# Mutating a nanobody against bacteriohemerythrin

## The starting design

The starting design was a nanobody (VHH) modelled against a mostly helical face of bacteriohemerythrin from Methyloversatilis. All structures and binding effects described here were computed predictions, not measurements.

Target sequence: MSALTLKPEHVLGLPPMDDIHHEFMRLLAALDDAPDAGQLPVLDALLAHTEAHFAQEDVWMDASDFPPMHCHRGEHERVLEVLHEVRRLAAGGDHGIVRTLVRELPQWFEHHASTMDTVLAEHIAATGYIAETTLDGLVTT

Starting nanobody: QLQLVESGGGLVQAGGSMRLSCAASRNIEDYVTGWHRQAPGKQRELVAKIIDGTTEYADSVKGRFTISRDNTKNTVYLQMNSLKVEDTAVYYCAAWRLLGRDSYWGQGTQVTVSS

A model of the two together, with the target as the first chain:
């Protein structure tokens, strides 16, 4: 059983973003728990969620005129490229690369949430922009 | 902290073969490792990489180049066959973690293919 979860220090106090982050960690924990033969469907779910997650943050950054959005987007693009590469290798039978992803992605997320997402959440609060989830597939009810 | 040192470059006639080696200062098992090259006036390009035993190649070298890695010797190899003048470049060994922002690079080794 995976111990991966959204740590309290990474809850940002912006409920729609926090909900998306909880779902991200739930999917990552599910991937951690998946046997080799079950990895690909869970990886696909994580990838689809992450694409929607980053797209939703793009909407919020554009709508709130977030000044450092280019750096934030650039980091998202870099991570998506890695996820797509891992997915391609996993489809070819490389279960080990998926285990490497599960080891590295939580560390990346914790740093990203505590830095870039925190600054975005603070900007949204300071400007009074009302962030709402407008894209499908971000939270399982 | 991770140091990479390339060797094996030099002058070779078109159609010939050459093997490059890259010695790492410590264990590289958890790294993606690969070879890049930079021809005069061009941007550095990825030639080959090895990720957890899986190899990938630039289209321009598929079928001619083979990357391999020996984790017990902390060494990455690039076997280059059927060399073309267009393969002339400085070849760099690189290592990086999957999501890491830092890359480690060697000093490079010159490969010159004469017609």
């Amino acid at each position: 059983m995976s111990a991966l979860t959204l740590k309290p220090e990474h809850v940002l106090g912006l409920p729609p973003m926090d909900d998306i982050h909880h779902e991200f960690m739930r999917l990552l924990a599910a991937l951690d728990d998946a046997p080799d033969a079950g990895q690909l469907p869970v990886l696909d779910a994580l990838l689809a969620h992450t694409e929607a997650h980053f797209a939703q943050e793009d909407v919020w950054m554009d709508a709130s005129d977030f000044p450092p959005m280019h750096c934030h987007r650039g980091e998202h693009e870099r991570v998506l490229e890695v996820l797509h590469e891992v997915r391609r290798l996993a489809a070819g039978g490389d279960h080990g690369i998926v285990r490497t992803l599960v080891r590295e992605l939580p560390q990346w997320f914790e740093h990203h949430a505590s830095t870039m997402d925190t600054v975005l959440a603070e900007h949204i609060a300071a400007t009074g922009y009302i962030a709402e989830t407008t894209l499908d597939g971000l939270v399982t009810t | 902290q991770l140091q990479l040192v390339e060797s094996g470059g030099g002058l070779v006639q078109a159609g010939g073969s050459m093997r490059l080696s890259c010695a790492a200062s410590r264990n590289i098992e958890d790294y993606v490792t690969g070879w890049h090259r930079q021809a005069p006036g061009k941007q550095r390009e990825l030639v080959a990489k090895i990720i957890d035993g899986t190899t990938e190649y630039a289209d321009s070298v598929k079928g001619r180049f083979t990357i391999s890695r020996d984790n017990t010797k902390n060494t990455v190899y690039l076997q280059m066959n059927s060399l073309k003048v267009e393969d002339t470049a400085v070849y760099y060994c690189a290592a990086w973690r999957l999501l890491g922002r830092d890359s480690y690079w060697g000093q490079g080794t010159q490969v010159t293919v004469s017609s």

Residues are numbered sequentially along each chain, not by an antibody scheme. In CDR3, Leu98 and Leu99 lay on a hydrophobic patch that included target Val79, Val82, Ile97, Leu105 and Trp108, while nanobody Arg101 paired with target Glu75. CDR2 rested against target Leu89 and Ile97, and its Lys49 and Glu56 formed salt bridges to target Glu85 and Arg88.

Each step mutated the best design so far, called the template.

## Step 1: E56Y/R101W

Nanobody Glu56 and Arg101 bridged to target Arg88 and Glu75, though each also sat near a like charge. The predicted effect was strongly negative. The variant could not be placed reliably, perhaps because two salt bridges had been traded for bulky rings. The starting design remained the template.

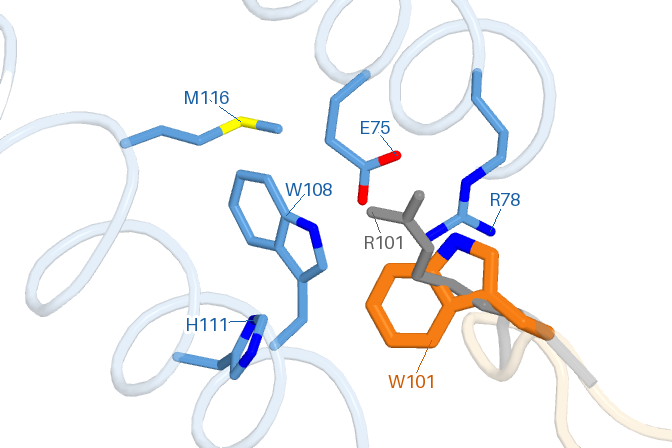
R101W near target Glu75, Arg78 and Trp108, with the old side chain gray, the new one orange and target residues blue. The close-ups each come from a single predicted structure, whose polar contacts are dashed; the description keeps to bonds found in a majority of the models.

## Step 2: D52S/T54S

In CDR2, Asp52 hydrogen-bonded to the backbone of target Ile97 but lay close to target Asp94, and Thr54 touched target Leu89. The pair gave a predicted gain and became the template.

Ser52 kept the backbone bond, packed against Ile97 and added a hydrogen bond to Asp94, whereas Ser54 only grazed the target. The likely benefit was that a neutral hydroxyl replaced repulsion between two carboxylates with a favorable contact.

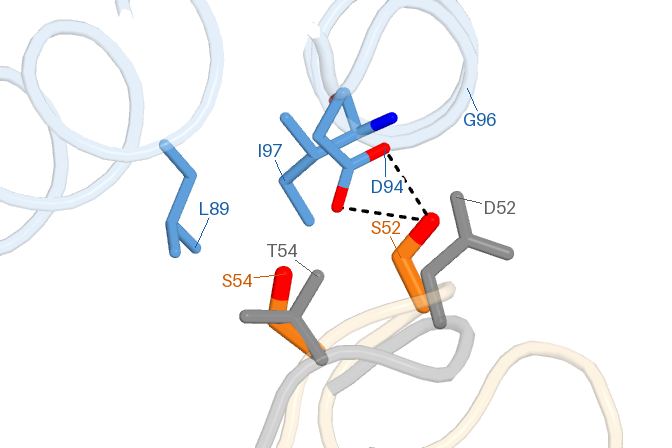
D52S/T54S beside target Leu89, Asp94 and Ile97.

## Step 3: V32Y/L98I

Val32 in CDR1 had no lasting contact, while Leu98 in CDR3 touched target Val82, Val86, Ile97, Thr100 and Leu101 and made a backbone hydrogen bond to Glu104. The predicted effect was positive, and both mutations were carried forward.

Tyr32 merely brushed target Glu85 and Leu89, and Ile98 sat against target Val82, Thr100, Leu101 and Glu104. Nanobody Lys49 lost its salt bridge, but nanobody Asp30 now reached target Thr100 and Arg103. A shift that engaged CDR1 may have mattered more than either new side chain's own contacts.

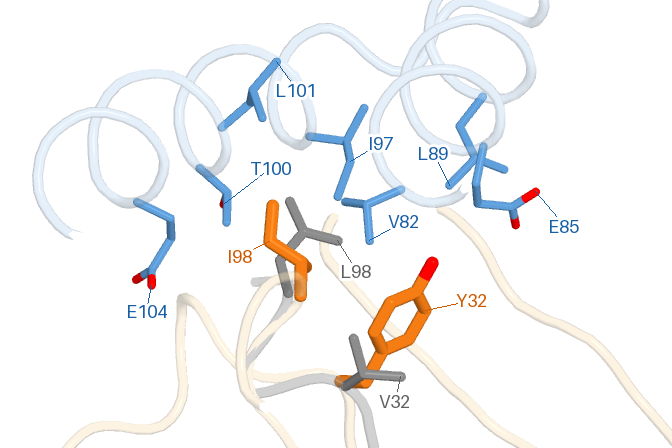
V32Y/L98I with target Val82, Glu85, Leu89 and Thr100.

## Step 4: I51V/G53E

Nanobody Ile51 rested on target Ile97, and Gly53 scarcely met target Asp94. A predicted gain followed, making this variant the template.

Val51 still touched Ile97. Glu53 packed against Asp94 and formed a backbone hydrogen bond with it, which apparently outweighed the cost of bringing two acids together. A backbone bond needs no carboxylate, so the result did not show that the charge itself helped.

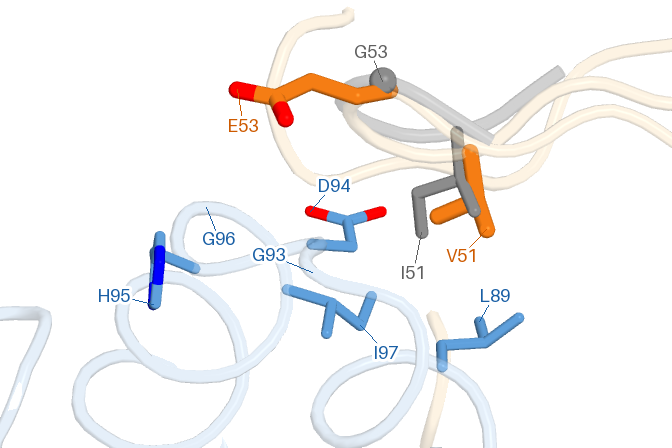
I51V/G53E near target Leu89, Asp94 and Ile97.

## Step 5: E29D/R97D

Nanobody Glu29 and Arg97 formed salt bridges with target Arg103 and Glu104, respectively. Mutating them produced a predicted loss, so the step 4 template stayed.

Asp29, one methylene shorter, made no stable contact, and Asp97 set a negative charge beside Glu104. New salt bridges appeared elsewhere, including one from nanobody Arg101 to Glu104, but seemingly did not compensate.

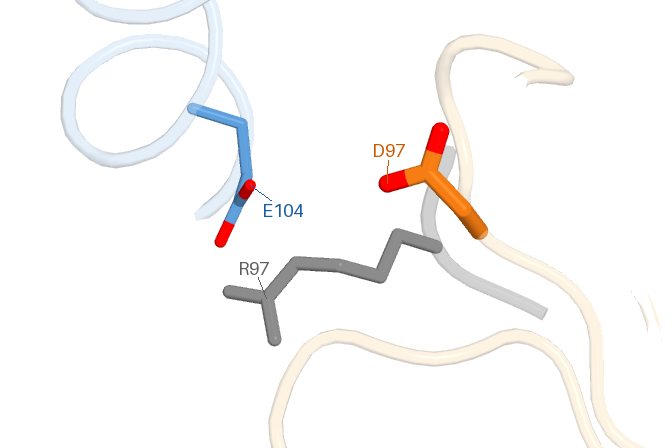
R97D next to target Glu104.

## Step 6: Y32R/E53H

Nanobody Tyr32 lightly touched target Glu85, and Glu53 lay against target Asp94. The predicted loss was large, and neither mutation was kept.

Arg32 gained a salt bridge to Glu85. His53 retained the backbone bond to Asp94 but not the packing, and nanobody Ser54 lost its own backbone bond there. A loosened CDR2 may have contributed, although these contacts did not explain the size of the loss.

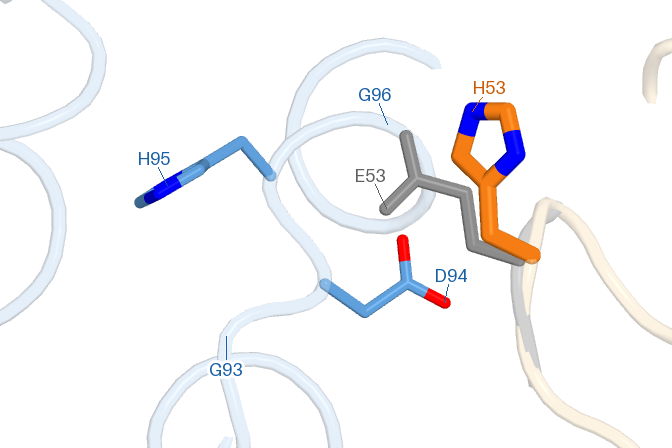
E53H beside target Gly93, Asp94 and His95.

## Step 7: I98N/L99Q

Nanobody Ile98 and Leu99 together covered target Val79, Val82, Leu101 and Leu105. The predicted effect was sharply negative, leaving the template unchanged.

No dependable binding pose emerged. Amides are costly to bury without hydrogen-bond partners, and this greasy patch probably offered too few.

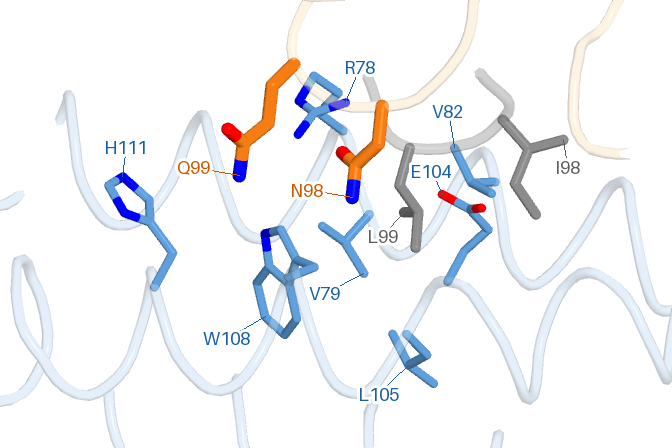
I98N/L99Q laid onto the earlier design's pose, near target Val79, Val82, Leu105 and Trp108.

## Step 8: V51I/S52R

Nanobody Val51 and Ser52 both touched target Ile97, and the serine hydrogen-bonded to its backbone and to target Asp94. The variant was dropped after a large predicted loss.

Ile51 kept its contact. Arg52 formed a salt bridge with Asp94 but lacked the bond to the Ile97 backbone, and in CDR1 Glu29 separated from target Arg103. The long side chain probably displaced the nanobody, at a cost that a complementary charge could not repay.

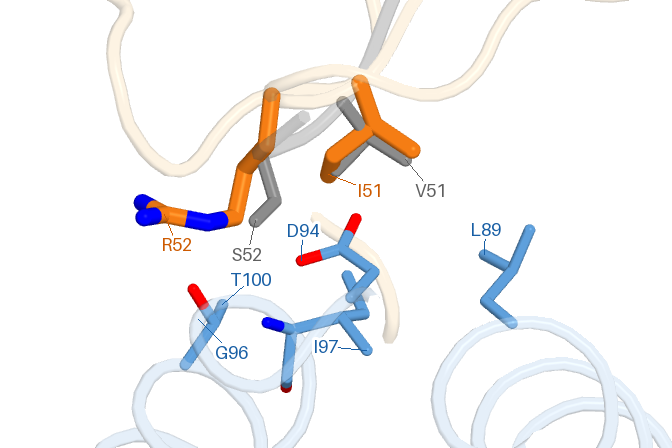
V51I/S52R with target Asp94, Gly96 and Ile97.

## Step 9: R97Y/L99I

Nanobody Arg97 paired with target Glu104, while Leu99 lay on the hydrophobic patch and made a backbone hydrogen bond to target Arg78. The mutations brought a large predicted loss and were discarded.

Tyr97 touched Glu104 without pairing with its charge. Ile99 reached target Trp108 but left Val79 and Arg78, and nanobody Arg101 lost its bridge to target Glu75. Either the missing charge or the altered branching could have unsettled CDR3.

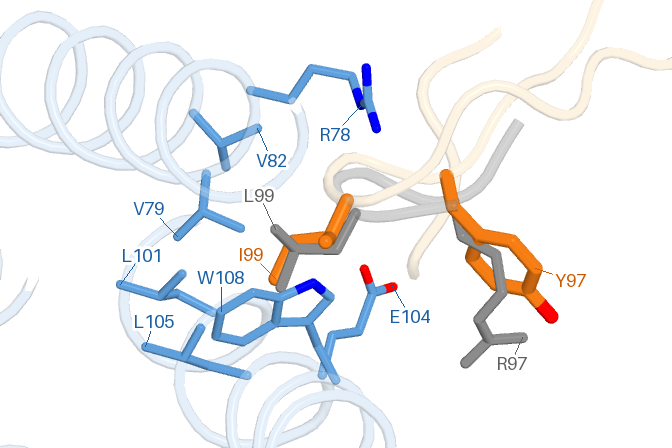
R97Y/L99I among target Arg78, Val79, Glu104 and Trp108.

## Step 10: D30T/E53I

Nanobody Asp30 hydrogen-bonded to target Thr100 and bridged to Arg103, while nanobody Glu53 contacted target Asp94. The predicted effect was negative, and the template was retained.

Ile53 preserved both the packing and the backbone bond. Thr30 kept only packing against Thr100, and neighboring Glu29 also lost its bridge to Arg103, making CDR1 the likelier source of the loss.

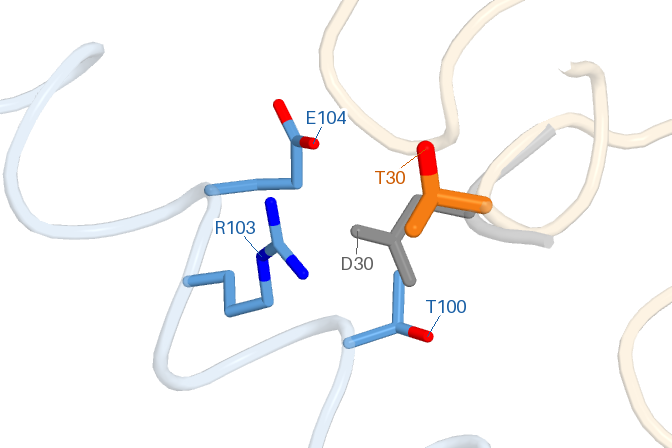
D30T facing target Thr100, Arg103 and Glu104.

## Step 11: D30P/R101K

Nanobody Asp30 engaged target Thr100 and Arg103, and nanobody Arg101 met target Glu75 and Arg78. A large predicted loss ruled the pair out.

Lys101 reproduced the arginine's salt bridge and packing, but Pro30 had no persistent contact. Proline lacks a charge and restricts the backbone, so it was the more plausible cause, though a cost from lysine could not be excluded.

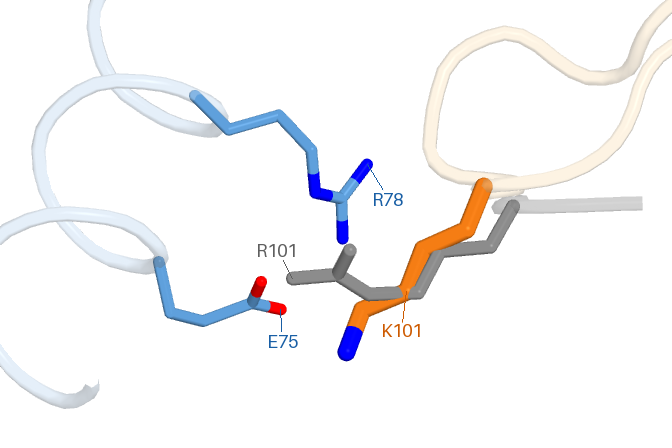
R101K beside target Glu75 and Arg78.

## Step 12: E53N/I98D

Nanobody Glu53 sat on target Asp94, and Ile98 on target Val82, Thr100, Leu101 and Glu104. The predicted effect was heavily negative, and the template stood.

The modelled complex was too uncertain for its contacts to be read. Asp98 would have put a carboxylate on nonpolar side chains and next to Glu104, probably incurring both desolvation and repulsion.

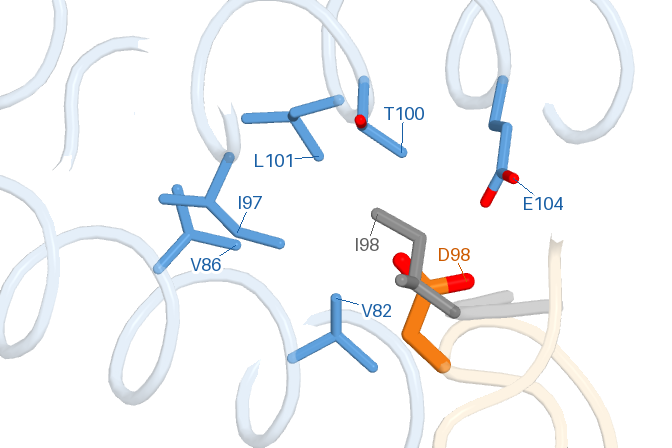
I98D amid target Val82, Thr100, Leu101 and Glu104.

## Step 13: R97G/R101T

The CDR3 arginines at 97 and 101 bridged to target Glu104 and Glu75. Replacing them caused a large predicted loss, so both stayed in the template.

Neither Gly97 nor Thr101 held a contact, and nanobody Ile98 slipped off target Val82. This suggested that the flanking salt bridges also helped seat the loop's hydrophobic tip, although glycine's flexibility may have played a part.

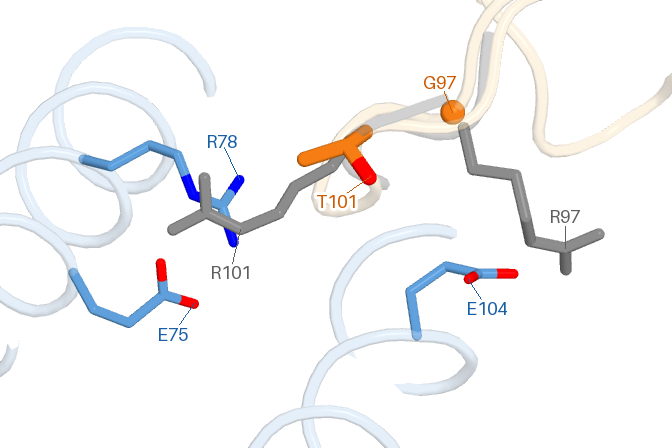
R97G/R101T with target Glu75, Arg78 and Glu104.

## Step 14: S54T/I98L

These mutations restored two starting residues. Nanobody Ser54 had been touching target Leu89 and Asp94, and Ile98 the patch around target Val82 and Leu101. The result was a predicted loss, and the reversions were not adopted.

Thr54 matched the serine's contacts. Leu98 regained target Val86 and Ile97, but CDR1 lost bonds to target Thr100 and Arg103. This roughly mirrored step 3, suggesting that isoleucine at 98 favored a pose with CDR1 engaged.

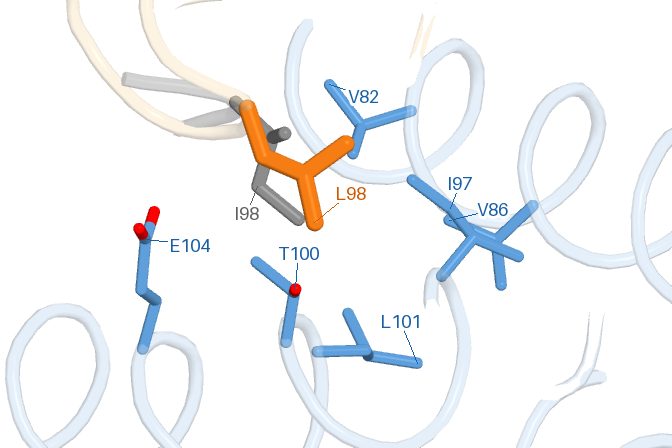
I98L near target Val82, Val86, Ile97 and Thr100.

## Step 15: V51I/S52F

Nanobody Val51 leaned on target Ile97, while Ser52 bonded to target Asp94 and the Ile97 backbone. With a strongly negative predicted effect, the variant did not replace the template.

Ile51 packed as valine had. Phe52 spread over target Gly96, Ile97 and Thr100 but made neither hydrogen bond, and CDR1 contacts weakened. Extra nonpolar surface seemed a poor substitute for a small, well-placed hydroxyl.

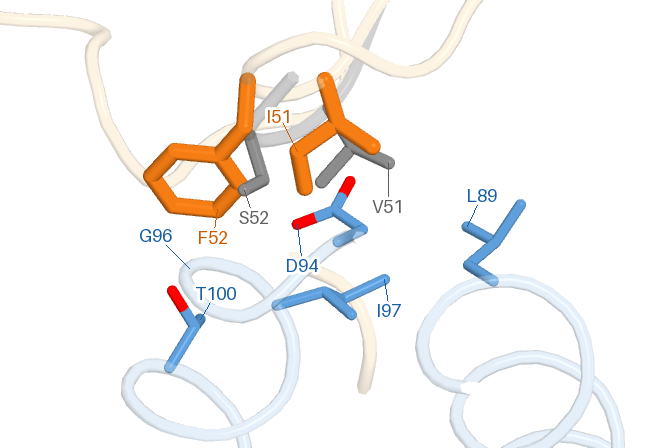
V51I/S52F against target Gly96, Ile97 and Thr100.

## Step 16: S52F/R101W

Nanobody Ser52 supplied hydrogen bonds at target Asp94 and Ile97, and Arg101 the salt bridge to target Glu75. The predicted loss was again large, and the template did not change.

Phe52 lay on target Asp94, Gly96 and Ile97, while Trp101 turned to target Trp108 and His111. Both rings found surfaces to cover, but the polar bonds they replaced, along with lost CDR1 contacts, were presumably worth more.

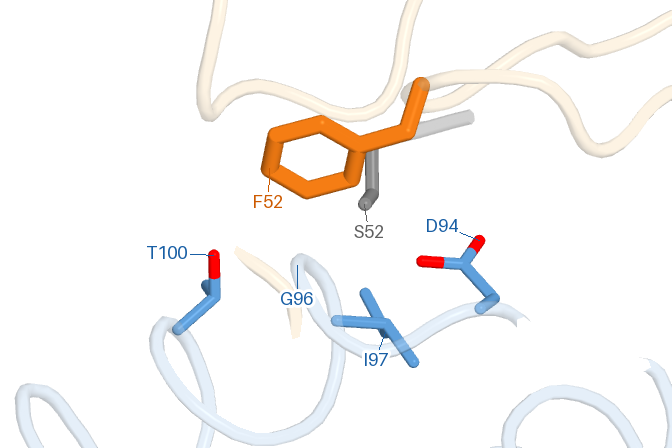
S52F alongside target Asp94, Gly96 and Ile97.

## Step 17: S52M/E53R

Nanobody Ser52 and Glu53 both hydrogen-bonded with target Asp94, the latter through a backbone bond. This pair was set aside with a large predicted loss.

No trustworthy pose was found, so the cause remained uncertain. Arginine might have complemented Asp94, but methionine fitted the pattern of larger residues faring poorly at position 52.

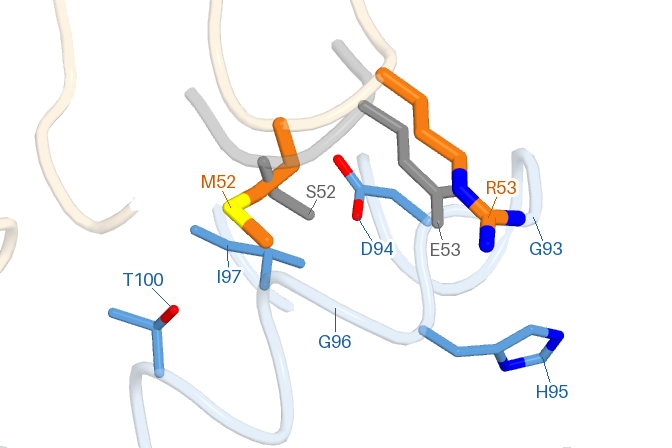
S52M/E53R near target Asp94, His95, Gly96 and Ile97.

## Step 18: D30E/S52D

Nanobody Asp30 bonded to target Thr100 and Arg103, and Ser52 to target Asp94 and Ile97. The predicted effect was markedly negative, and both mutations were rejected.

Glu30 kept only an unfavorable closeness to target Glu104. Asp52 retained the Ile97 backbone bond but again faced the charge of Asp94, from which nanobody Glu53 lost its packing and backbone bond. The pair probably weakened CDR1 and CDR2 together.

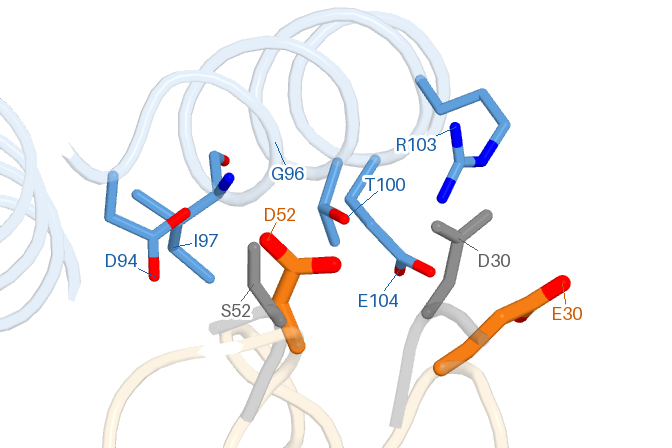
D30E/S52D with target Asp94, Ile97, Thr100 and Arg103.

## The final design

The step 4 template was the best overall. It carried V32Y/I51V/D52S/G53E/T54S/L98I and showed a large predicted gain over the start, with a confidently modelled interface.

Final nanobody: QLQLVESGGGLVQAGGSMRLSCAASRNIEDYYTGWHRQAPGKQRELVAKIVSESTEYADSVKGRFTISRDNTKNTVYLQMNSLKVEDTAVYYCAAWRILGRDSYWGQGTQVTVSS

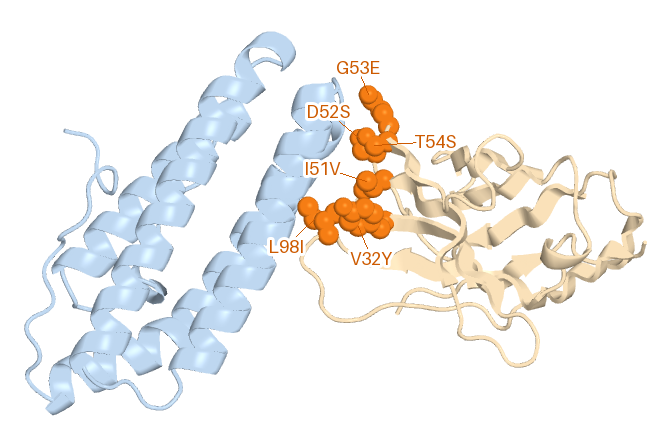
The whole final complex, with the target pale blue, the nanobody pale orange and side chains that differ from the start as orange spheres.

## What the predictions favored

Because mutations came in pairs, preferences at single positions remained inferences. In CDR3, the predictions favored aliphatic Ile98 and Leu99 on the patch formed by target Val79, Val82, Leu101 and Leu105. Positive side chains on either side, nanobody Arg97 and Arg101, paired with target Glu104 and Glu75.

In CDR2, they favored a small, neutral hydrogen-bonding residue at 52, with positions 53 and 54 close enough for backbone bonds to target Asp94 and an aliphatic residue at 51 against target Ile97. In CDR1, they favored acids of suitable length, Glu29 and Asp30, facing target Arg103, with Asp30 also bonding to target Thr100.

The changes to avoid were polar or charged residues at nanobody positions 98 and 99, bulk or negative charge at 52, and removal of the CDR3 positive charges or the CDR1 acids. A new salt bridge or aromatic contact generally brought no predicted gain when it came at the expense of contacts that kept all three loops on the target.